The target is the bacterial crossover junction endodeoxyribonuclease RuvC.

Target sequence: MTIILGIDPGSRVTGYGLIKESDRKIAYIDSGCIRTSNDTELSHKLLQIYDGICELMDHYSPTEVAIEQIFMHNNPNSALKLGHARGVAMVAAASHRAKIFEYSAREIKQSVVGYGAAEKDQVSHMVVELLQLNRAPQKDAADALAIAICHSHMRNGLSKLIGSRGTKRRRMRL

Starting minibinder sequence: QLSENSSYYLYQKAKKMSKAQKRRFLRGLRELAGDDDDDDDDELSEADLNQLIHMYLNPLFASGRGRLALAIFERAAAQ

Structure prediction before any mutation:
Amino acid sequence: MTIILGIDPGSRVTGYGLIKESDRKIAYIDSGCIRTSNDTELSHKLLQIYDGICELMDHYSPTEVAIEQIFMHNNPNSALKLGHARGVAMVAAASHRAKIFEYSAREIKQSVVGYGAAEKDQVSHMVVELLQLNRAPQKDAADALAIAICHSHMRNGLSKLIGSRGTKRRRMRL
Amino acid sequence: QLSENSSYYLYQKAKKMSKAQKRRFLRGLRELAGDDDDDDDDELSEADLNQLIHMYLNPLFASGRGRLALAIFERAAAQ
């Protein structure tokens, strides 16, 4: 049994999602958002994110933390702000000795919906179905749950299937 | 861009299968993936069956085995 924390970093809103994985099956634990104060300097916002993630780590004791990778595109200032939030989340997780894993938006969509160009509402729909939720979570929380689900699937053998196309599995020589 | 043969579309069809059909489908998917675990299928809830079917379908389609997965679905659906 493994408790996985998914993190969708953001300087104003950081989403989080917690799932339990046992025998390749997943179950919902919790989800929500860490919201930073308006009209405060960046260092204080980052401290709020750090403290919020540390509270989750203390309360739920996840051993694995999954975080979305930054996509570099034409807006470097947005990428830098996202990088600050992400870095703080990584430090908070590392300070509690959790293993940290990173996934691209394309990997998350491919894993949760079945193709890398999936729409946000398709991601949210699959999160609700797979975790048997009564209603859709807030969008950043749903994205964080999707990151956690992606990590669970990657642990359970996606890499093995992608790497093998042999005509027949016989005896392995390692 | 979805098609009738995408893993998402096949999963949506598989959700509508009977529990017995889902167990047969899951067993076929495990065999296609080369996975040796075949115990406890009779004790799985319908929600567990859906999660496991979903877990196998996406990587099977990504690895080019989608047509084989579809054939397994059609066989399981036909009983």

All structures described here, and every gain, loss or lack of change in binding, are computed rather than measured.

## Design 1: position 39

The binder's Asp39, a loop residue with no lasting contact with RuvC, is mutated to Thr. Relative to the starting sequence, the predicted effect is to improve binding, and this becomes the working design. Thr39 does not engage the target either, although the binder's Arg65 now rests against RuvC's Ile162 and hydrogen-bonds to its backbone. Nothing at the mutated position explains the gain.

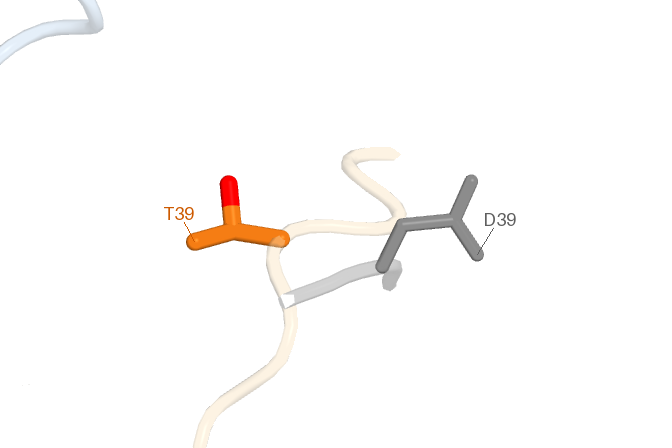
Asp39 to Thr, with the old side chain gray and the new one orange; target residues, blue in other close-ups, are too distant to appear. Here and below, any dashes link polar atoms that lie close in one sampled model; the discussion ignores those that don't recur across predictions.

## Design 2: positions 5, 47 and 54

This design combines Asn5 to Val, in a loop, with Ala47 to Gln and His54 to Val in helix 3. Asn5 touches the target's Tyr115 and Ala47 its Gln132, while His54 lies against its Val112, Met126 and Leu130 and hydrogen-bonds to the Val112 backbone. When binding is computed, the result is a gain over the working design, and all three mutations are carried forward.

Val5 leaves Tyr115, Gln47 stays beside Gln132, and Val54 retains only Met126 and Leu130. The binder's Ala62 now meets the target's Gln110, to which the binder's Asn58 bonds through its own backbone. Valine may suit the nonpolar Met126 and Leu130 surface, but no single mutation can be credited.

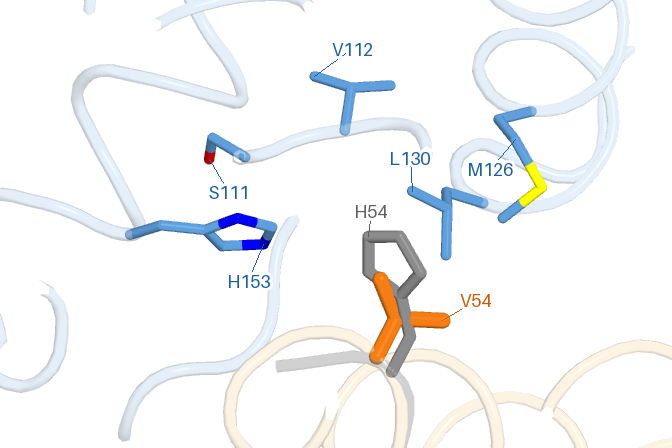
His54 to Val beside the target's Val112, Met126 and Leu130.

## Design 3: position 51

Gln51 to Trp replaces a helix 3 residue that touches the target's Ile26 and hydrogen-bonds to the backbones of Ile26 and Leu130. The mutation sharply lowers predicted affinity and is not kept. The indole spreads across RuvC's Lys25, Ile26, Leu130, Ile149, Ser152 and His153, and bonds to the Arg24 backbone instead. This broader contact apparently cannot replace the glutamine amide's bridge between separate stretches of target backbone.

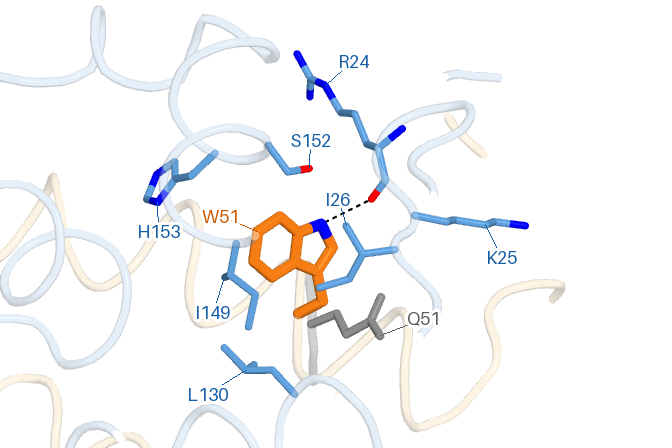
Gln51 to Trp among target residues including Arg24, Ile26, Leu130 and His153.

## Design 4: position 60

Leu60 in helix 3, which leans on the target's Ile162, is mutated to Ala. According to the prediction, the binder becomes far worse at holding RuvC, so leucine stays. Ala60 has no persistent target contact, probably because a methyl group is too short to preserve the hydrophobic packing with Ile162.

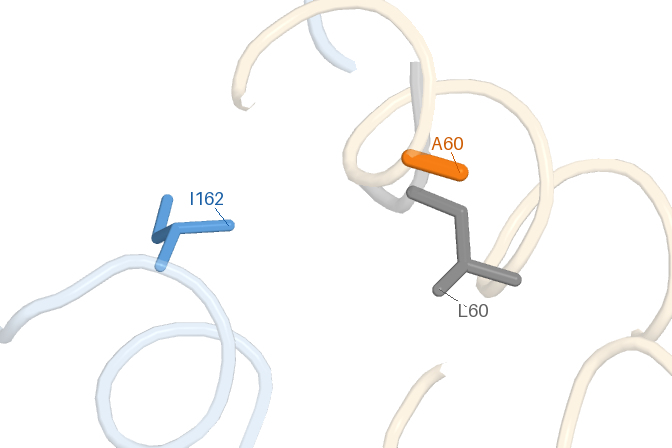
Leu60 to Ala, with the target's Ile162.

## Design 5: positions 51, 63 and 64

Gln51 to Tyr is made together with Ser63 to Tyr and Gly64 to Asp. Gln51 bridges the target's Ile26 and Leu130, Ser63 grazes its Ile162 from the end of helix 3, and Gly64 in the following loop has no regular partner. The computed effect is to reduce binding greatly, and the working design stands.

The variant cannot be placed reliably on RuvC, so its contacts are unknown. Loss of the glutamine bridge is a plausible cause, as is loss of glycine's flexibility in the loop, but these effects are not separated.

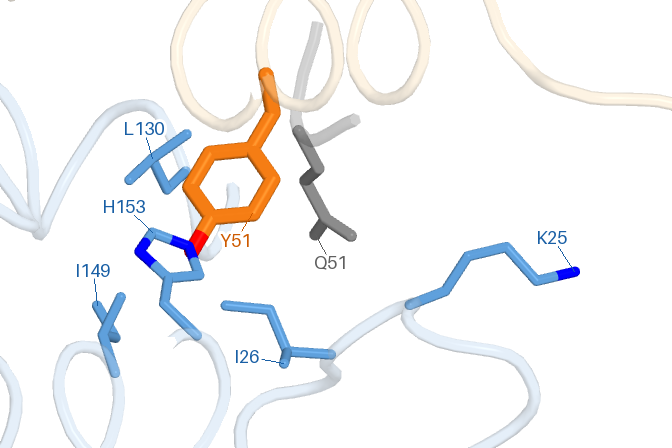
Gln51 to Tyr, laid onto the earlier design's pose, near the target's Ile26, Leu130 and His153.

## Design 6: position 55

Met55 to Tyr alters a helix 3 residue lying among the target's Arg24, His153, Asn156 and Leu158. Modelled binding shows a gain, and the variant becomes the working design. Tyr55 keeps the same neighbours; elsewhere, the binder's Ala33 gains contact with RuvC's Ile162, and Val54 parts from RuvC's Met126. A rigid ring with a hydroxyl may fill this partly polar site better than flexible methionine does.

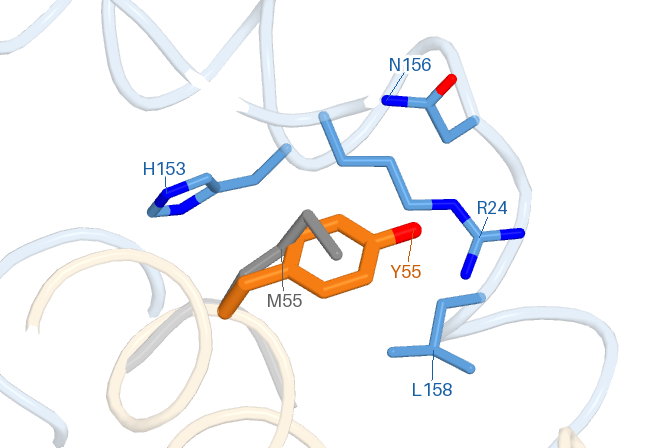
Met55 to Tyr amid the target's Arg24, His153, Asn156 and Leu158.

## Design 7: position 7

Ser7, which sits against the target's Gly114 from helix 1, is mutated to Ala. This lowers the expected affinity steeply, and serine is retained. No dependable binding arrangement emerges. Since the mutation removes only a hydroxyl, a polar interaction near Gly114 may matter, though a role in stabilizing the start of the helix is also possible.

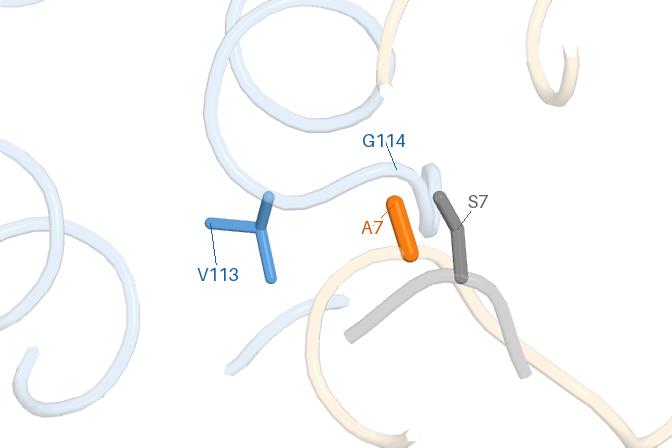
Ser7 to Ala next to the target's Val113 and Gly114.

## Design 8: position 54

Val54 to Asn changes a helix 3 side chain that touches the target's Leu130. The prediction is a binder much less able to hold RuvC, and the mutation is dropped. The model settles on no trustworthy complex. Asparagine is close to valine in size, so the likely difficulty is placing a polar amide against a hydrophobic surface.

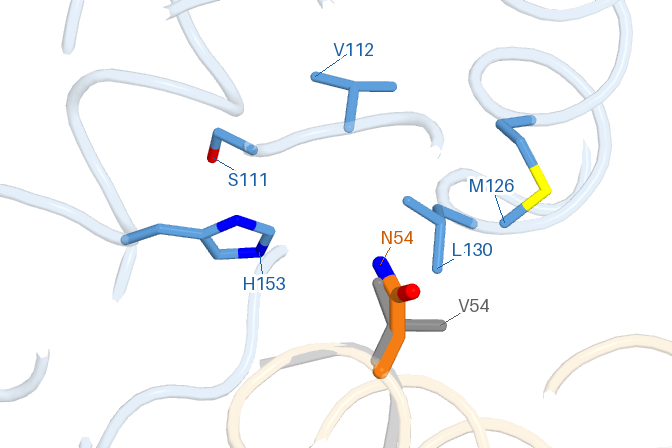
Val54 to Asn, superimposed on the earlier design's pose, with the target's Val112, Met126 and Leu130.

## Design 9: position 47

Gln47 to Ala restores the starting residue. In the working design, Gln47 touches the target's Gln132 and hydrogen-bonds to the backbones of Glu129 and Leu130. The reversion does essentially nothing to predicted binding, and Gln47 remains. Ala47 keeps only the Gln132 contact, suggesting that those hydrogen bonds add little, perhaps because water satisfies the same groups equally well.

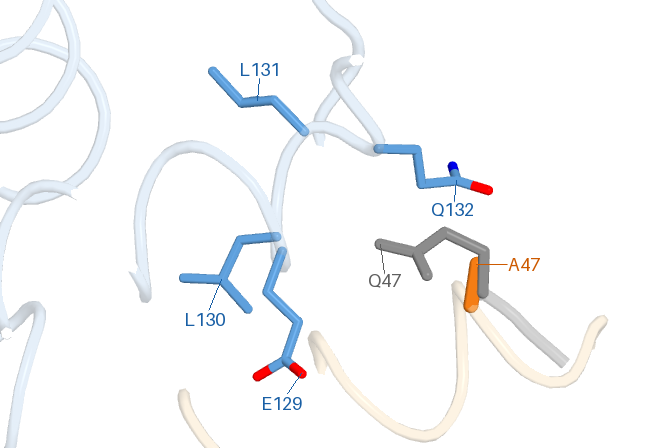
Gln47 to Ala alongside target residues Glu129 through Gln132.

## Design 10: positions 4, 5 and 58

Glu4 to Asp and Val5 to Asn, at loop positions without stable target contacts, accompany Asn58 to Phe in helix 3. Asn58 touches RuvC's Gly114, hydrogen-bonds to its Ser111 backbone, and bonds through its own backbone to Gln110. The computed result is a gain in binding, and all three mutations enter the working design.

Phe58 keeps the Gln110 bond and covers the target's Val112, Val113, Gly114 and Met126. The binder's Asn5 and Tyr8 meet RuvC's Tyr115, Asp4 skims Gly114 and Tyr115, and Ser7 now bonds to the Gly114 backbone. Burial of nonpolar surface by the phenyl ring is a reasonable explanation, although the loop mutations may also contribute.

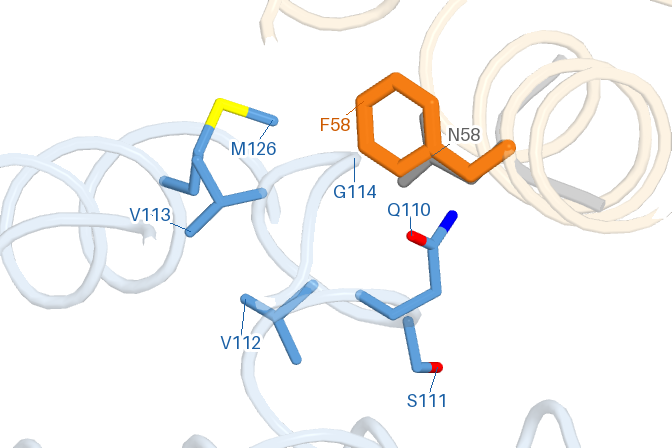
Asn58 to Phe with target residues Gln110 through Gly114 and Met126.

## Design 11: position 54

Val54 to Asn is now tested with Phe58 one helical turn away; the valine still touches the target's Leu130. The mutation greatly lowers modelled affinity and is discarded. Again the binder has no reliable placement, which suggests that the neighbouring phenylalanine does not make an amide tolerable here.

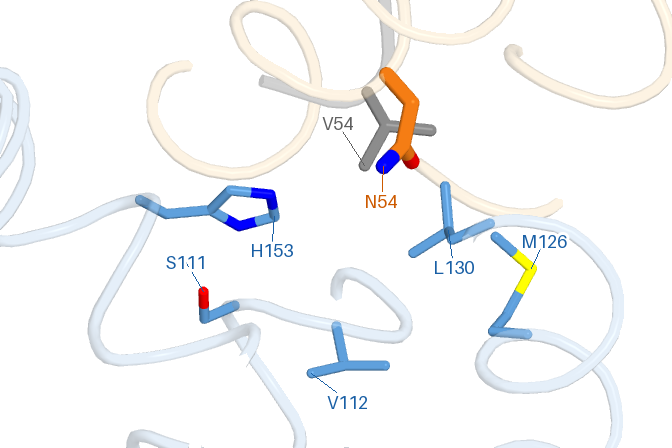
Val54 to Asn near the target's Val112, Met126, Leu130 and His153.

## Design 12: position 51

Gln51, still bonded to the backbones of the target's Ile26 and Leu130, is mutated to Val. According to the prediction, the binder holds RuvC far less well, so glutamine is kept. Val51 touches both residues, but its side chain cannot hydrogen-bond. With large and small replacements both faring poorly, the amide's specific bonds appear more important than filling the space.

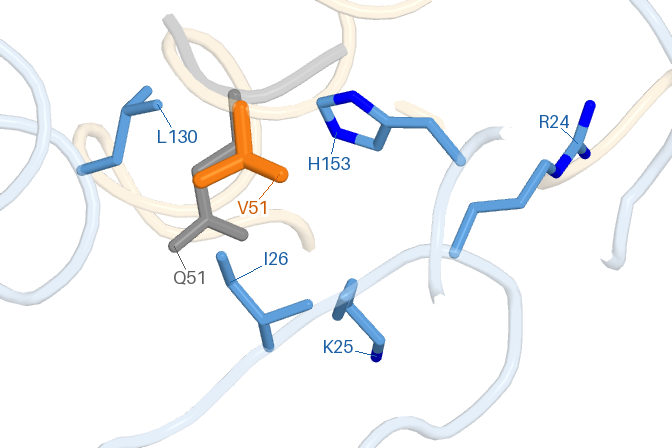
Gln51 to Val, with target residues including Ile26 and Leu130.

## Design 13: positions 12, 33 and 65

The mutations are Gln12 to His in helix 1, Ala33 to Phe in helix 2 and Arg65 to Gln in helix 4. Ala33 rests on the target's Ile162, whereas Gln12 only brushes its His125, Met126 and Glu129, and Arg65 its Ile162 and Gly166. Their joint effect is a large reduction in predicted binding, and none is adopted. No credible complex is obtained. Phenylalanine might crowd Ile162, but the cause remains unresolved.

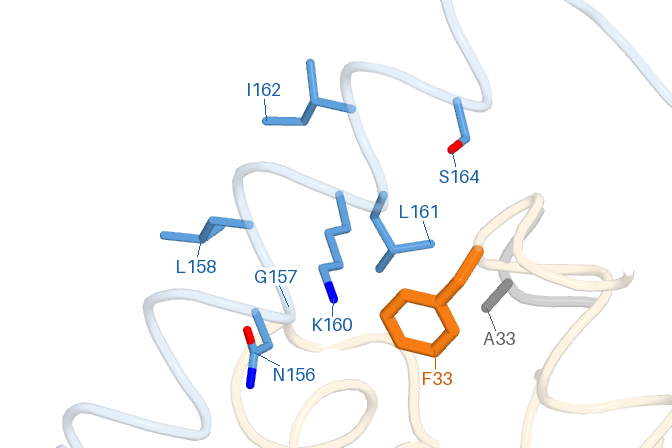
Ala33 to Phe near the target's Leu158, Leu161 and Ile162.

## Design 14: position 37

Asp37 to Ser modifies an acidic loop at a position with no consistent target contact. Computed binding is about level with that of the working design, which is left unchanged. Ser37 hydrogen-bonds to RuvC's Arg24, but a bond from a presumably mobile loop may scarcely repay the cost of ordering it.

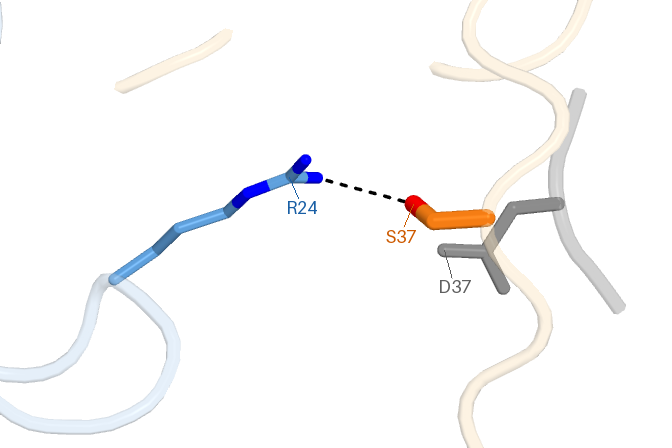
Asp37 to Ser and the target's Arg24.

## Design 15: positions 37, 52 and 54

Asp37 to Ser is combined with Leu52 to Phe and Val54 to Asn. Asp37 has no fixed partner, while in helix 3 Leu52 lies against the target's Arg24 and Lys25, and Val54 against its Leu130. The combination lowers predicted affinity severely and is set aside.

Ser37 grazes Arg24, Phe52 keeps the leucine's partners, and Asn54 touches Leu130 while bonding to RuvC's Val112 backbone. The binder's Asp48 and Tyr55 gain polar interactions, but its Tyr11, Ala33 and Tyr56 lose packing. Asn54 is the leading suspect because it is damaging alone, although Phe52 is never tested separately.

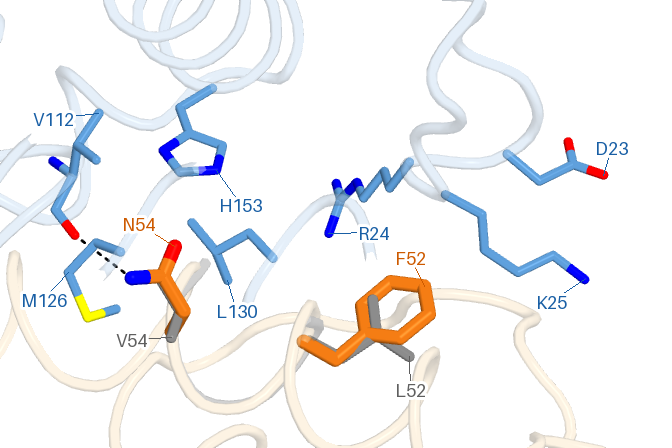
Val54 to Asn and Leu52 to Phe, with the target's Arg24, Lys25, Val112 and Leu130.

## Design 16: positions 47, 52 and 60

Helix 3 receives Gln47 to Gly, Leu52 to Val and Leu60 to Phe. On the target, Gln47 engages Glu129, Leu130 and Gln132, Leu52 meets Arg24 and Lys25, and Leu60 meets Ile162. The variant is predicted to be far worse at holding RuvC and is not pursued.

Gly47 and Val52 keep only marginal contacts, Phe60 disengages, and the binder's Phe58 loses its bond to RuvC's Gln110. New contacts from the binder's Leu44, Asp48 and Gln51 evidently do not compensate. Lost packing and glycine's low helix propensity could both contribute.

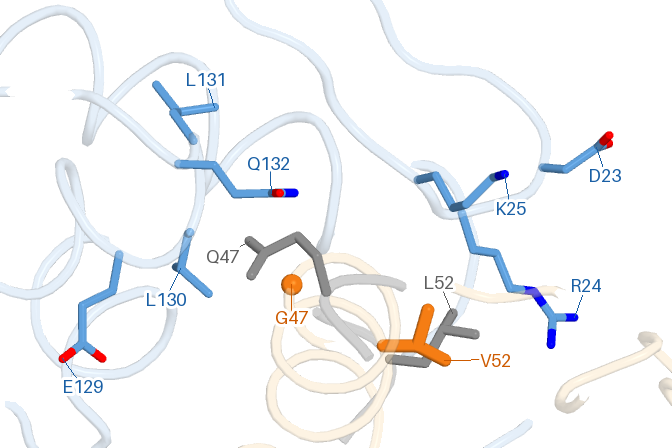
Gln47 to Gly and Leu52 to Val, with the target's Arg24, Lys25 and Gln132.

## Design 17: positions 44, 58 and 59

Leu44 to Glu, in a loop, joins Phe58 to Asn and Pro59 to Val in helix 3. Phe58 covers the target's Val112 through Gly114 and Met126; Leu44 lightly touches its Lys25, and Pro59 its Leu158, Ser159 and Ile162. The modelled effect is to reduce binding greatly, leaving the working design in place.

Glu44 forms a salt bridge with Lys25 and Val59 reaches RuvC's Leu161, but Asn58 offers only a bond to the target's Ser111 backbone. The binder's Ser7, Tyr8 and Ala33 also lose interactions, while Val54 and Tyr55 gain some. The outcome is consistent with an important phenyl ring at position 58, without isolating it.

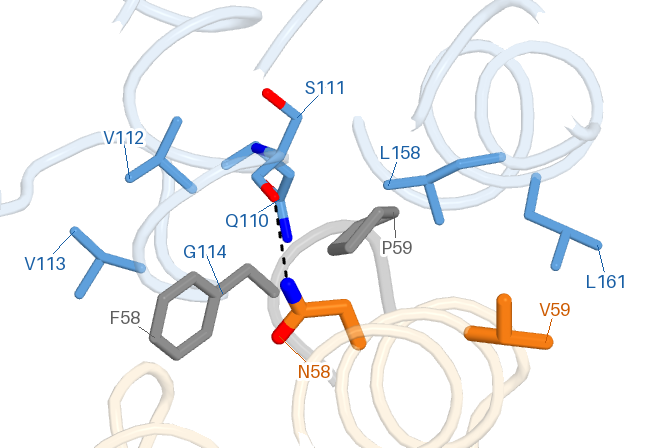
Phe58 to Asn and Pro59 to Val, with the target's Gln110 through Gly114, Leu158 and Leu161.

## What RuvC favors in a binder

The best design overall is Design 10, which has a confidently modelled interface and is predicted to bind far better than the starting sequence. It carries Glu4 to Asp, Asp39 to Thr, Ala47 to Gln, His54 to Val, Met55 to Tyr and Asn58 to Phe.

Final sequence: QLSDNSSYYLYQKAKKMSKAQKRRFLRGLRELAGDDDDTDDDELSEQDLNQLIVYYLFPLFASGRGRLALAIFERAAAQ

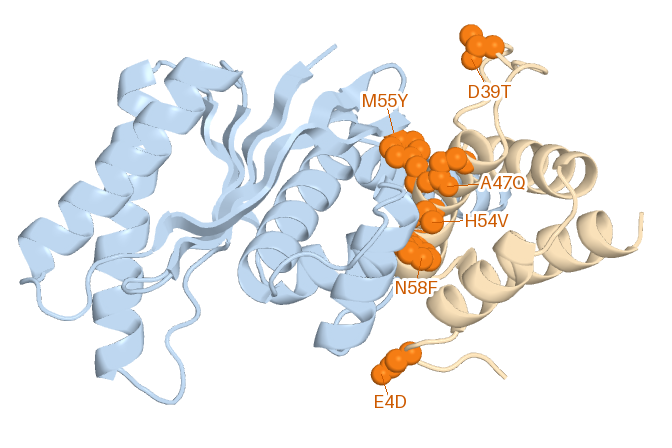
The final complex, with RuvC pale blue, the binder pale orange and side chains that differ from the start as orange spheres.

The predictions favor an interface carried by the binder's helix 3. Single mutations support glutamine at 51 to bridge the target's Ile26 and Leu130 backbones, a small nonpolar valine at 54 against Leu130, tyrosine at 55 among Arg24, His153, Asn156 and Leu158, and leucine at 60 to reach Ile162. Phenylalanine at 58, over the target's Val112, Val113 and Met126, is supported only in combination with other mutations. In helix 1, serine is preferred at 7 beside RuvC's Gly114; the binder's Tyr8, Tyr11 and Lys15 also make contacts but remain untested.

The predictions disfavor trading the Gln51 amide for aromatic or aliphatic side chains, placing asparagine at 54, shortening Leu60 and removing the Ser7 hydroxyl. Additional hydrogen bonds from binder positions 37 and 47 bring no clear computed benefit, so a new contact is not in itself a sign of a better design.